# Mutating a nanobody against an Arcticibacter DUF2383 domain-containing protein

Target, the DUF2383 domain-containing protein from Arcticibacter: MILQMNNDETSKELSAIEKLLSYSLEEVSIFDKLAEDKTSGKFRSTFARYSFLREQHAMSIKFYLRSRGLCLKKVSEGLTKQNGHSWKELKAALERSDYDAIARITGQAADTTVTLYEDALKNALTTDASMYKMLSEHLQQIRKMNTYAS

Starting nanobody, numbered sequentially along its chain: QVQLQESGGGLEQAGDSLRLSCAASGLTLSRYAMGWFRQAPGKEREFVAYISRDGSRTYYTNSVKGRFTISRDNAKNTVYLQMNSLKPEDTAVYYCARITVAFDFDLDSPAAYWGQGTQVTVSS

Predicted starting complex, target first:
Amino acid sequence: MILQMNNDETSKELSAIEKLLSYSLEEVSIFDKLAEDKTSGKFRSTFARYSFLREQHAMSIKFYLRSRGLCLKKVSEGLTKQNGHSWKELKAALERSDYDAIARITGQAADTTVTLYEDALKNALTTDASMYKMLSEHLQQIRKMNTYAS
Amino acid sequence: QVQLQESGGGLEQAGDSLRLSCAASGLTLSRYAMGWFRQAPGKEREFVAYISRDGSRTYYTNSVKGRFTISRDNAKNTVYLQMNSLKPEDTAVYYCARITVAFDFDLDSPAAYWGQGTQVTVSS
């Protein structure tokens, strides 16, 4: 059964996916840089694995949208200020080995990622079963990685 | 100094195969996802194929699925595009590029690095 969407429902779905994709690409950029940074110490491997997983998720979303004829023409890496997280604060915490701050900041980033997925899933549940399945698989993988990273 | 050099283009008949190479100097390709793009005369540059940093995931534009295969040899710092069952509509200049998180398939980003490309011409 093909659901018939009005412009308002389509706009909400695209907005949720756009926010998710934008944040995901920012995650990839930041954790890729941190994985190469010696001050990250024992976290370099974890950051590299997380960055790679999130890149795979982001590219899957981009190619799915492209297959639907939907194209996000521009994604800004400058979303750090807009997301309320301080990636600068995370780097400072790594430099001083403040493990409590590292855990708090990475936990906040993970919570943001989960929230953005849950918002996108809510919108996709009624409008796009294929997208719902894809995003559900991504979220499951994220939760599994967070379990092993602890 | 970063340089990407595409090679392997040429004049082919429809149905033929051709392998393109992209070699890099000043850039360690294993750190990046890589893509192939093409630009036919009078058209905008378009995405053709993507390969992840470790080669485990690939994506293709619909018109080349099943015919083209992107691959990489990180030890040789090289990315390839195997093009089978060539069609006249594959005629274009082919470019390789690294793909970053800021990369947009519409290619408005000034950070994208393009080489000179390699010409592929397919006659019927």

All structures and effects on binding here are computational predictions, not measurements.

## Variant 1

How do p.Arg57Met and p.Asp104Tyr alter the binder's interaction with the target?

Result: The predicted interaction is diminished, so the starting nanobody remains the template. There, CDR2 Arg57 rests against target Gln56, and CDR3 Asp104 grazes target Leu72. The variant cannot be placed reliably, leaving no new contacts to explain the loss.

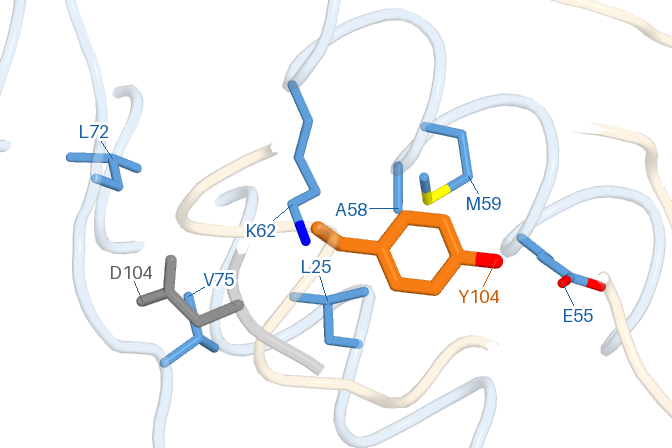
Close-up of p.Asp104Tyr overlaid on the template's pose, with the old side chain gray, the new one orange and target residues, including Lys62 and Leu72, blue. Throughout, dashed lines are the polar contacts of just the one model drawn; only those that persist from model to model count as bonds in the text.

## Variant 2

Do p.Ser52Ala, p.Arg57Lys, p.Phe105Leu and p.Asp106Leu push affinity up or down?

Result: Down, by prediction, and the template stays. Binder Ser52 and Asp106 make little target contact, and lysine preserves the charge at 57, but Phe105 lies against target Met59 and Phe63. A smaller leucine may cover that hydrophobic patch less well, although the variant's position is uncertain.

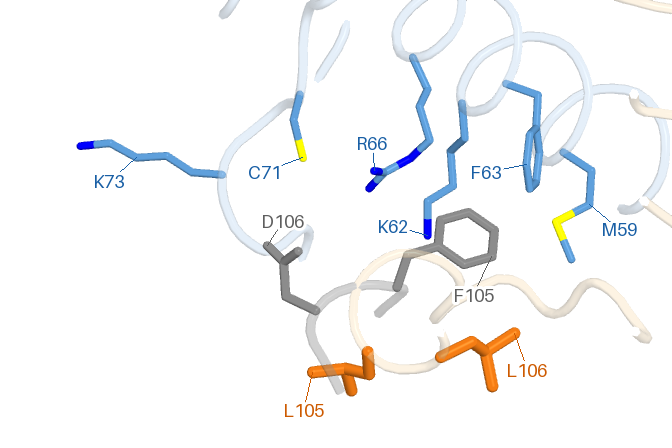
Mutations p.Phe105Leu and p.Asp106Leu, with target Met59, Phe63 and Cys71.

## Variant 3

Do p.Tyr50Phe, p.Arg57Gly and p.Phe103His leave the target bound more firmly?

Result: No, less firmly in the model, so none is kept. Binder Tyr50 meets target Met59 and Phe63, while the binder's Phe103 backbone hydrogen-bonds to target Lys62. No dependable pose emerges. Glycine could loosen CDR2, but its effect is not isolated.

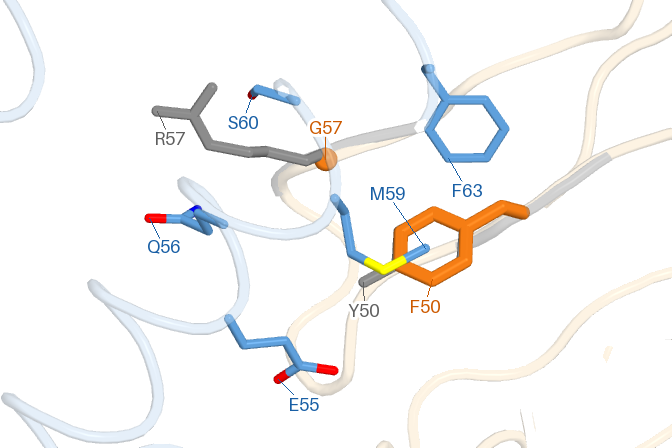
Mutations p.Tyr50Phe and p.Arg57Gly overlaid on the template's pose, with target Gln56, Met59 and Phe63.

## Variant 4

Is there reason to worry that p.Ser56Thr, p.Arg57Ser and p.Asp106Phe harm binding?

Result: Yes, binding is predicted to worsen, and the template stands. Binder Ser56 hydrogen-bonds to target Gln56, which binder Arg57 also touches; Asp106 only brushes target Cys71. Disturbing both CDR2 contacts may be costly, but there is no trustworthy pose to check.

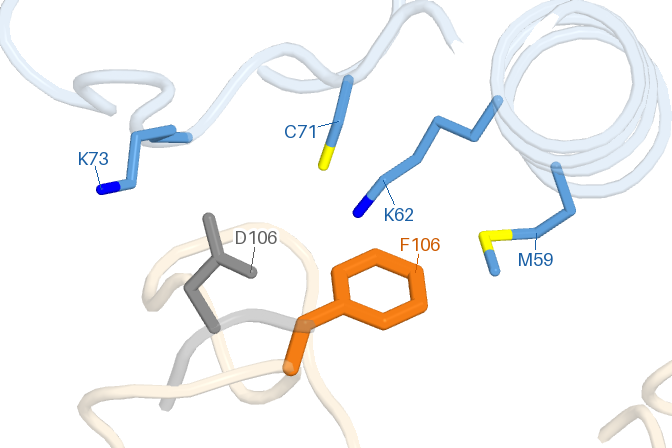
Mutation p.Asp106Phe overlaid on the template's pose, with target Cys71 and Lys73.

## Variant 5

How does p.Val101Ala look for binding?

Result: Unremarkable, with predicted binding about the same and the template unchanged. Binder Val101 touches target Leu25 and Val28. Alanine keeps only the latter contact but adds a backbone hydrogen bond to target Lys62, plausibly an even trade.

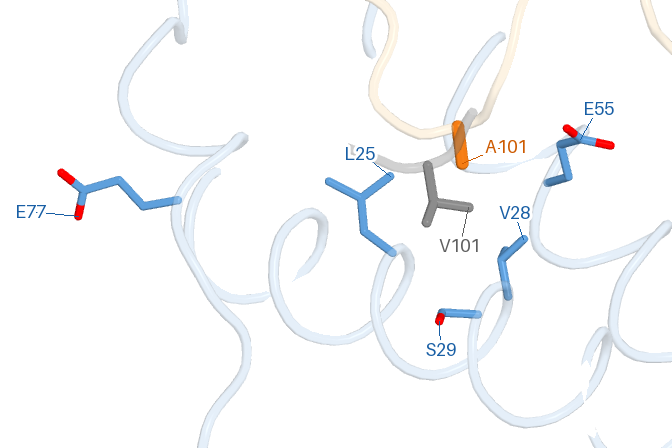
Mutation p.Val101Ala, with target Leu25 and Val28.

## Variant 6

How does p.Ala33Gln alter the interaction?

Result: The modelled interaction is enhanced, and this variant becomes the template. In CDR1, Ala33 scarcely reaches target Glu55, whereas glutamine lies against both Glu55 and Met59. A longer, uncharged polar side chain seems to fill space beside this helix without repelling the acid.

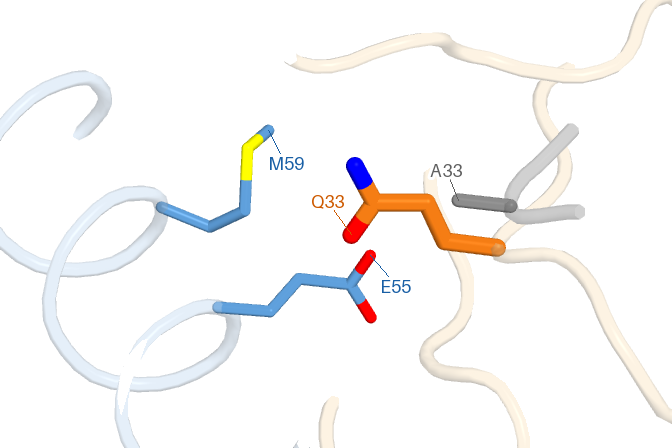
Mutation p.Ala33Gln, with target Glu55 and Met59.

## Variant 7

Do p.Arg57Leu, p.Thr100Asp, p.Val101Ala and p.Ala102Tyr move affinity up or down?

Result: Up, as computed, and all four join the template. Binder Tyr102 reaches target Leu25, where alanine has no steady contact. Leu57 preserves the contact with target Gln56, Ala101 trades valine's packing for a backbone hydrogen bond to target Lys62, and position 100 stays without a steady partner. The new hydrophobic contact may help, but credit belongs to the group. Arg57 is evidently replaceable.

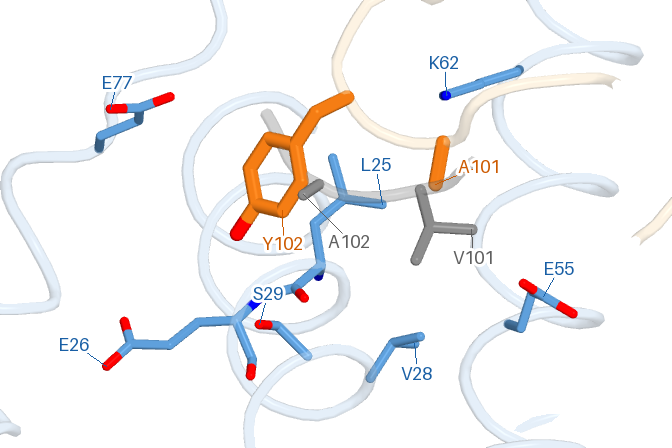
Mutations p.Val101Ala and p.Ala102Tyr, with target Leu25, Val28 and Lys62.

## Variant 8

Is the target held more firmly with p.Ile99Val and p.Pro110Gly?

Result: Yes, more firmly by prediction, and both carry forward. Local contacts do not explain it: before and after, binder position 99 skims target Met59 and position 110 has no stable contact.

Elsewhere, binder Phe103 gains a backbone hydrogen bond to target Lys62, and Phe105 reaches target Arg66, while Gln33 loses target Met59 and Tyr59 loses target Ser60. Exchanging rigid proline for flexible glycine might let CDR3 settle differently.

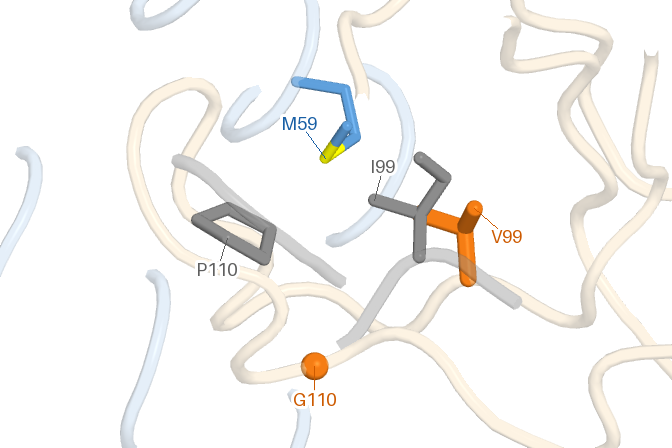
Mutations p.Ile99Val and p.Pro110Gly, with target Met59.

## Variant 9

Should p.Gln33Val raise concern about binding?

Result: Yes, binding is predicted to worsen greatly, so Gln33 stays. This binder glutamine touches and hydrogen-bonds to target Glu55. Short, branched valine has no side-chain donor for that bond, a likely cause, although the variant cannot be positioned with confidence.

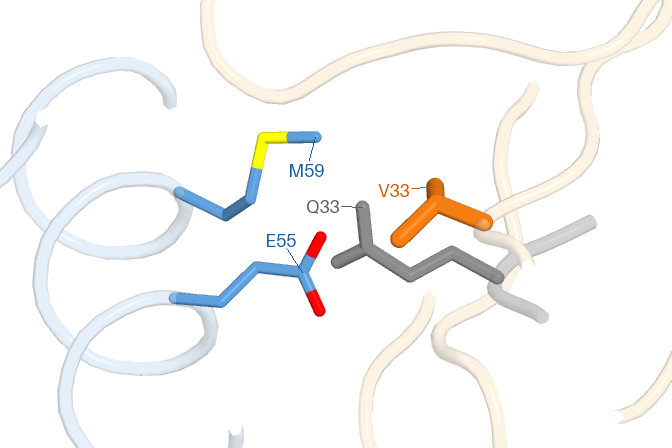
Mutation p.Gln33Val, with target Glu55 and Met59.

## Variant 10

How do p.Gln33Asp and p.Asp54Val look for binding?

Result: Very poor; computed binding deteriorates sharply, and neither is kept. Aspartate at 33 would replace a hydrogen bond to target Glu55 with a like charge. Valine would remove the polar group of binder Asp54, which touches target Phe52 and hydrogen-bonds to target Gln56. Without a reliable pose, either remains a suspect.

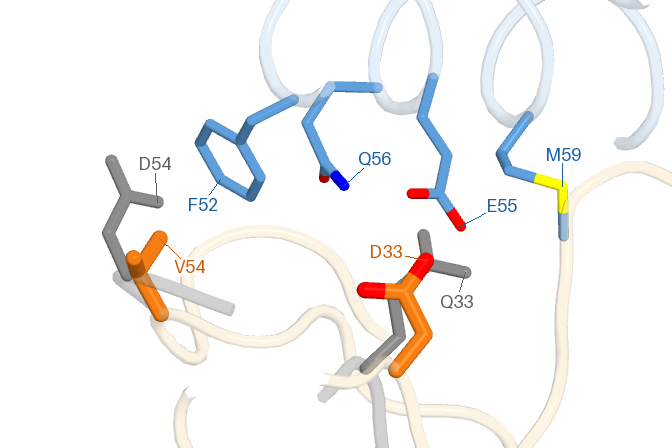
Mutations p.Gln33Asp and p.Asp54Val, with target Phe52, Glu55 and Gln56.

## Variant 11

What do p.Arg53Ser and p.Phe103Lys do to the interaction?

Result: The predicted interaction is greatly diminished, and the template holds. Binder Arg53 forms salt bridges with target Asp32 and Glu55 and leans on target Phe52; serine lacks both the charge and the reach. Lysine at 103 also adds positive charge where the backbone bonds to target Lys62. Either could hurt, and the new pose is unresolved.

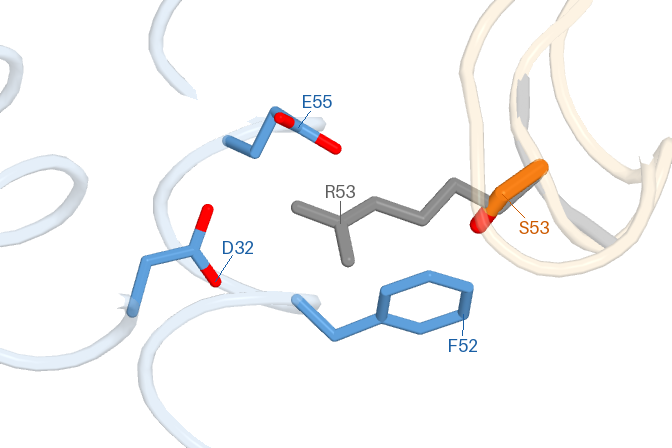
Mutation p.Arg53Ser overlaid on the template's pose, with target Asp32, Phe52 and Glu55.

## Variant 12

Do p.Gln33Glu and p.Asp108Leu send affinity up or down?

Result: Far down, by prediction, so neither is adopted. Binder Glu33 still touches target Glu55, but the hydrogen bond gives way to two neighbouring negative charges. Binder position 108 has no steady contact in either form. Since glutamate and glutamine are similar in shape, repulsion is the likeliest explanation.

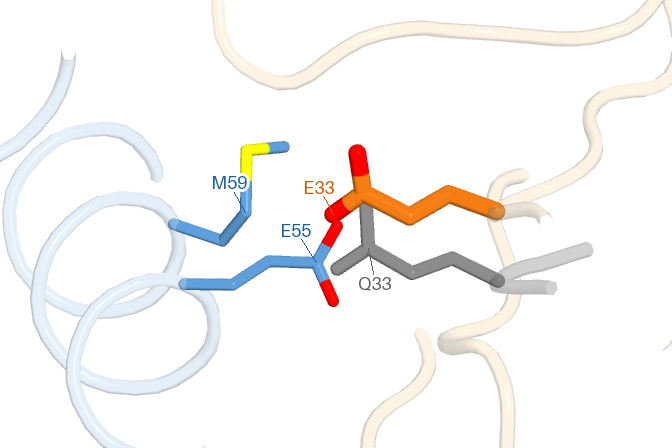
Mutation p.Gln33Glu, with target Glu55 and Met59.

## Variant 13

Do p.Tyr59Gly, p.Tyr102Phe and p.Phe105Val give a firmer hold than the template?

Result: No, the expected hold is much weaker, and the template stays. Binder Tyr59 and Phe105 both contact target Phe63, with Phe105 also meeting target Arg66. Tyr102 touches target Leu25 and hydrogen-bonds to its backbone. Removing two rings and a hydroxyl may strip away much of this, though no credible pose confirms it.

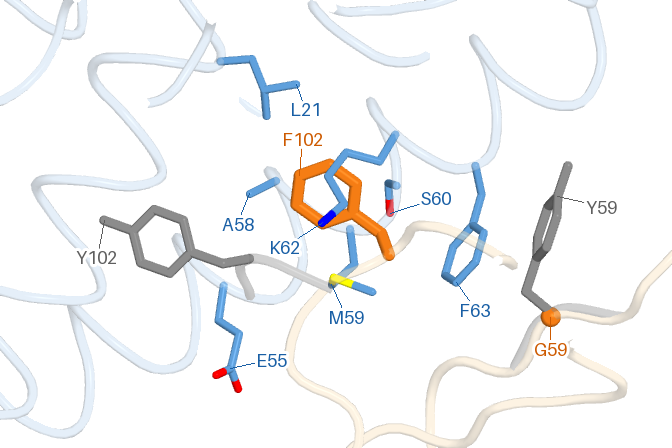
Mutations p.Tyr102Phe and p.Tyr59Gly overlaid on the template's pose, with target Met59, Lys62 and Phe63.

## Variant 14

Are p.Tyr102Asn, p.Asp108Leu and p.Ala112Asp a threat to binding?

Result: No, they are predicted to enhance it, and all three enter the template. The contacts do not show why. Binder Asn102 gives up tyrosine's packing and hydrogen bond, only grazing target Leu25 and Lys62, while positions 108 and 112 still lack steady partners. The tolerance of Leu108 here further implicates Glu33 in variant 12.

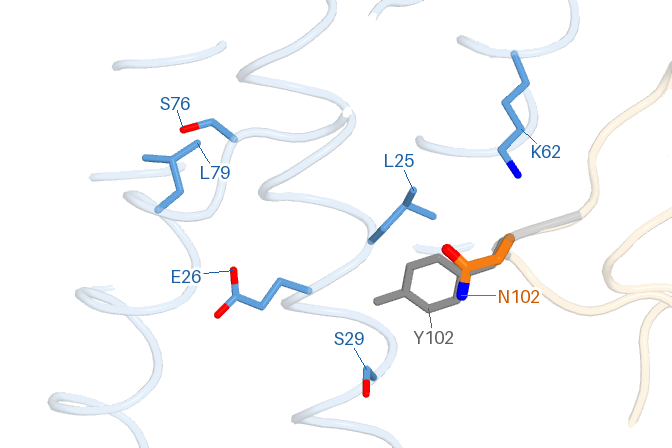
Mutation p.Tyr102Asn, with target Leu25 and Lys62.

## Variant 15

What is the outlook for binding with p.Asp54Trp?

Result: Poor; modelled binding deteriorates, so Asp54 stays. In this template it only brushes target Gln56, whereas tryptophan lies against target Phe52. The contacts leave the loss unexplained, a reminder that added aromatic packing need not help.

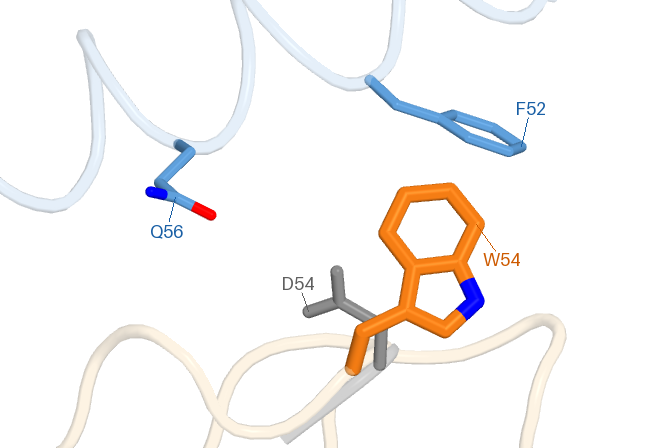
Mutation p.Asp54Trp, with target Phe52 and Gln56.

## Variant 16

How do p.Ser56Gln, p.Phe103Trp and p.Asp106Met change the interaction?

Result: The predicted interaction is enhanced, and all three are kept. Binder Trp103 retains the backbone hydrogen bond to target Lys62 and adds packing against target Lys73 and Lys74, whose long aliphatic stems can suit a broad ring. Met106 exchanges a salt bridge with target Arg66 for packing, and binder position 56 loses its hydrogen bond to target Gln56.

Elsewhere, binder Arg31 shifts its salt bridge from target Glu36 to Asp32, Gln33 gains a hydrogen bond to target Glu55, and Arg53 gains one to the backbone of target Ser51. The gains apparently outweigh the losses, but no single mutation can claim them.

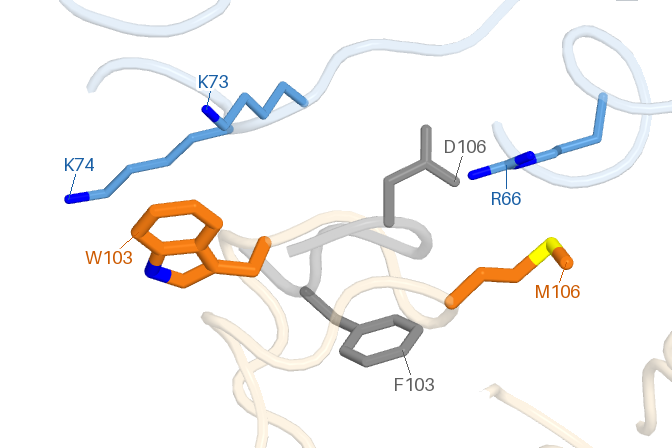
Mutations p.Phe103Trp and p.Asp106Met, with the old binder overlaid on the new pose beside target Arg66, Lys73 and Lys74.

## What the target wants

Variant 16 is the best design overall, with a confidently modelled interface and far better predicted binding than the starting nanobody.

Final sequence: QVQLQESGGGLEQAGDSLRLSCAASGLTLSRYQMGWFRQAPGKEREFVAYISRDGQLTYYTNSVKGRFTISRDNAKNTVYLQMNSLKPEDTAVYYCARVDANWDFMLLSGADYWGQGTQVTVSS

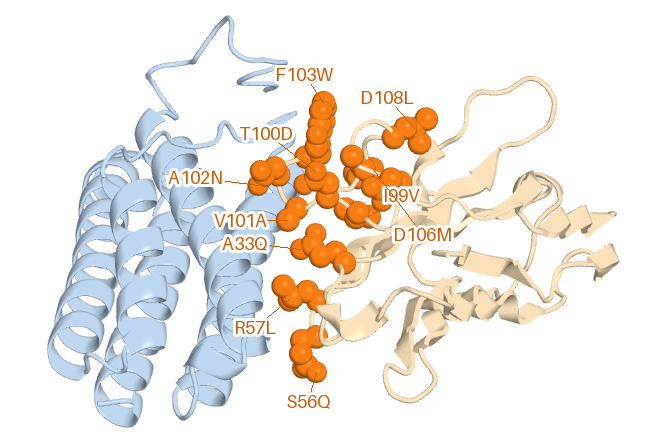
The whole final complex, with the target pale blue, the binder pale orange and side chains that differ from the start as orange spheres.

Facing the target's acidic Asp32 and Glu55, the predictions favor positive charges and neutral hydrogen-bond donors. Binder Arg53 bridges both acids, Arg31 pairs with the first, and Gln33 bonds to the second. Glutamine at 33 is the only gain isolated by a single mutation.

Over target Met59 and Phe63, they favor large aromatic or hydrophobic side chains, supplied by binder Tyr50, Leu57, Tyr59 and Phe105.

Along CDR3, the favored design relies partly on backbone hydrogen bonds: Ala101 and Trp103 to target Lys62, Asn102 to target Val75, and Asp104 to target Lys73. Asp104 also forms a salt bridge with target Arg66, while bulky Trp103, Met106 and Leu107 cover the target's basic Arg66, Lys73 and Lys74.

The predictions argue against valine at binder position 33 and tryptophan at 54. Less directly, because the evidence comes from combined mutations, they also discourage placing an acid at 33, removing Arg53, or shrinking the aromatic side chains at 59 and 105.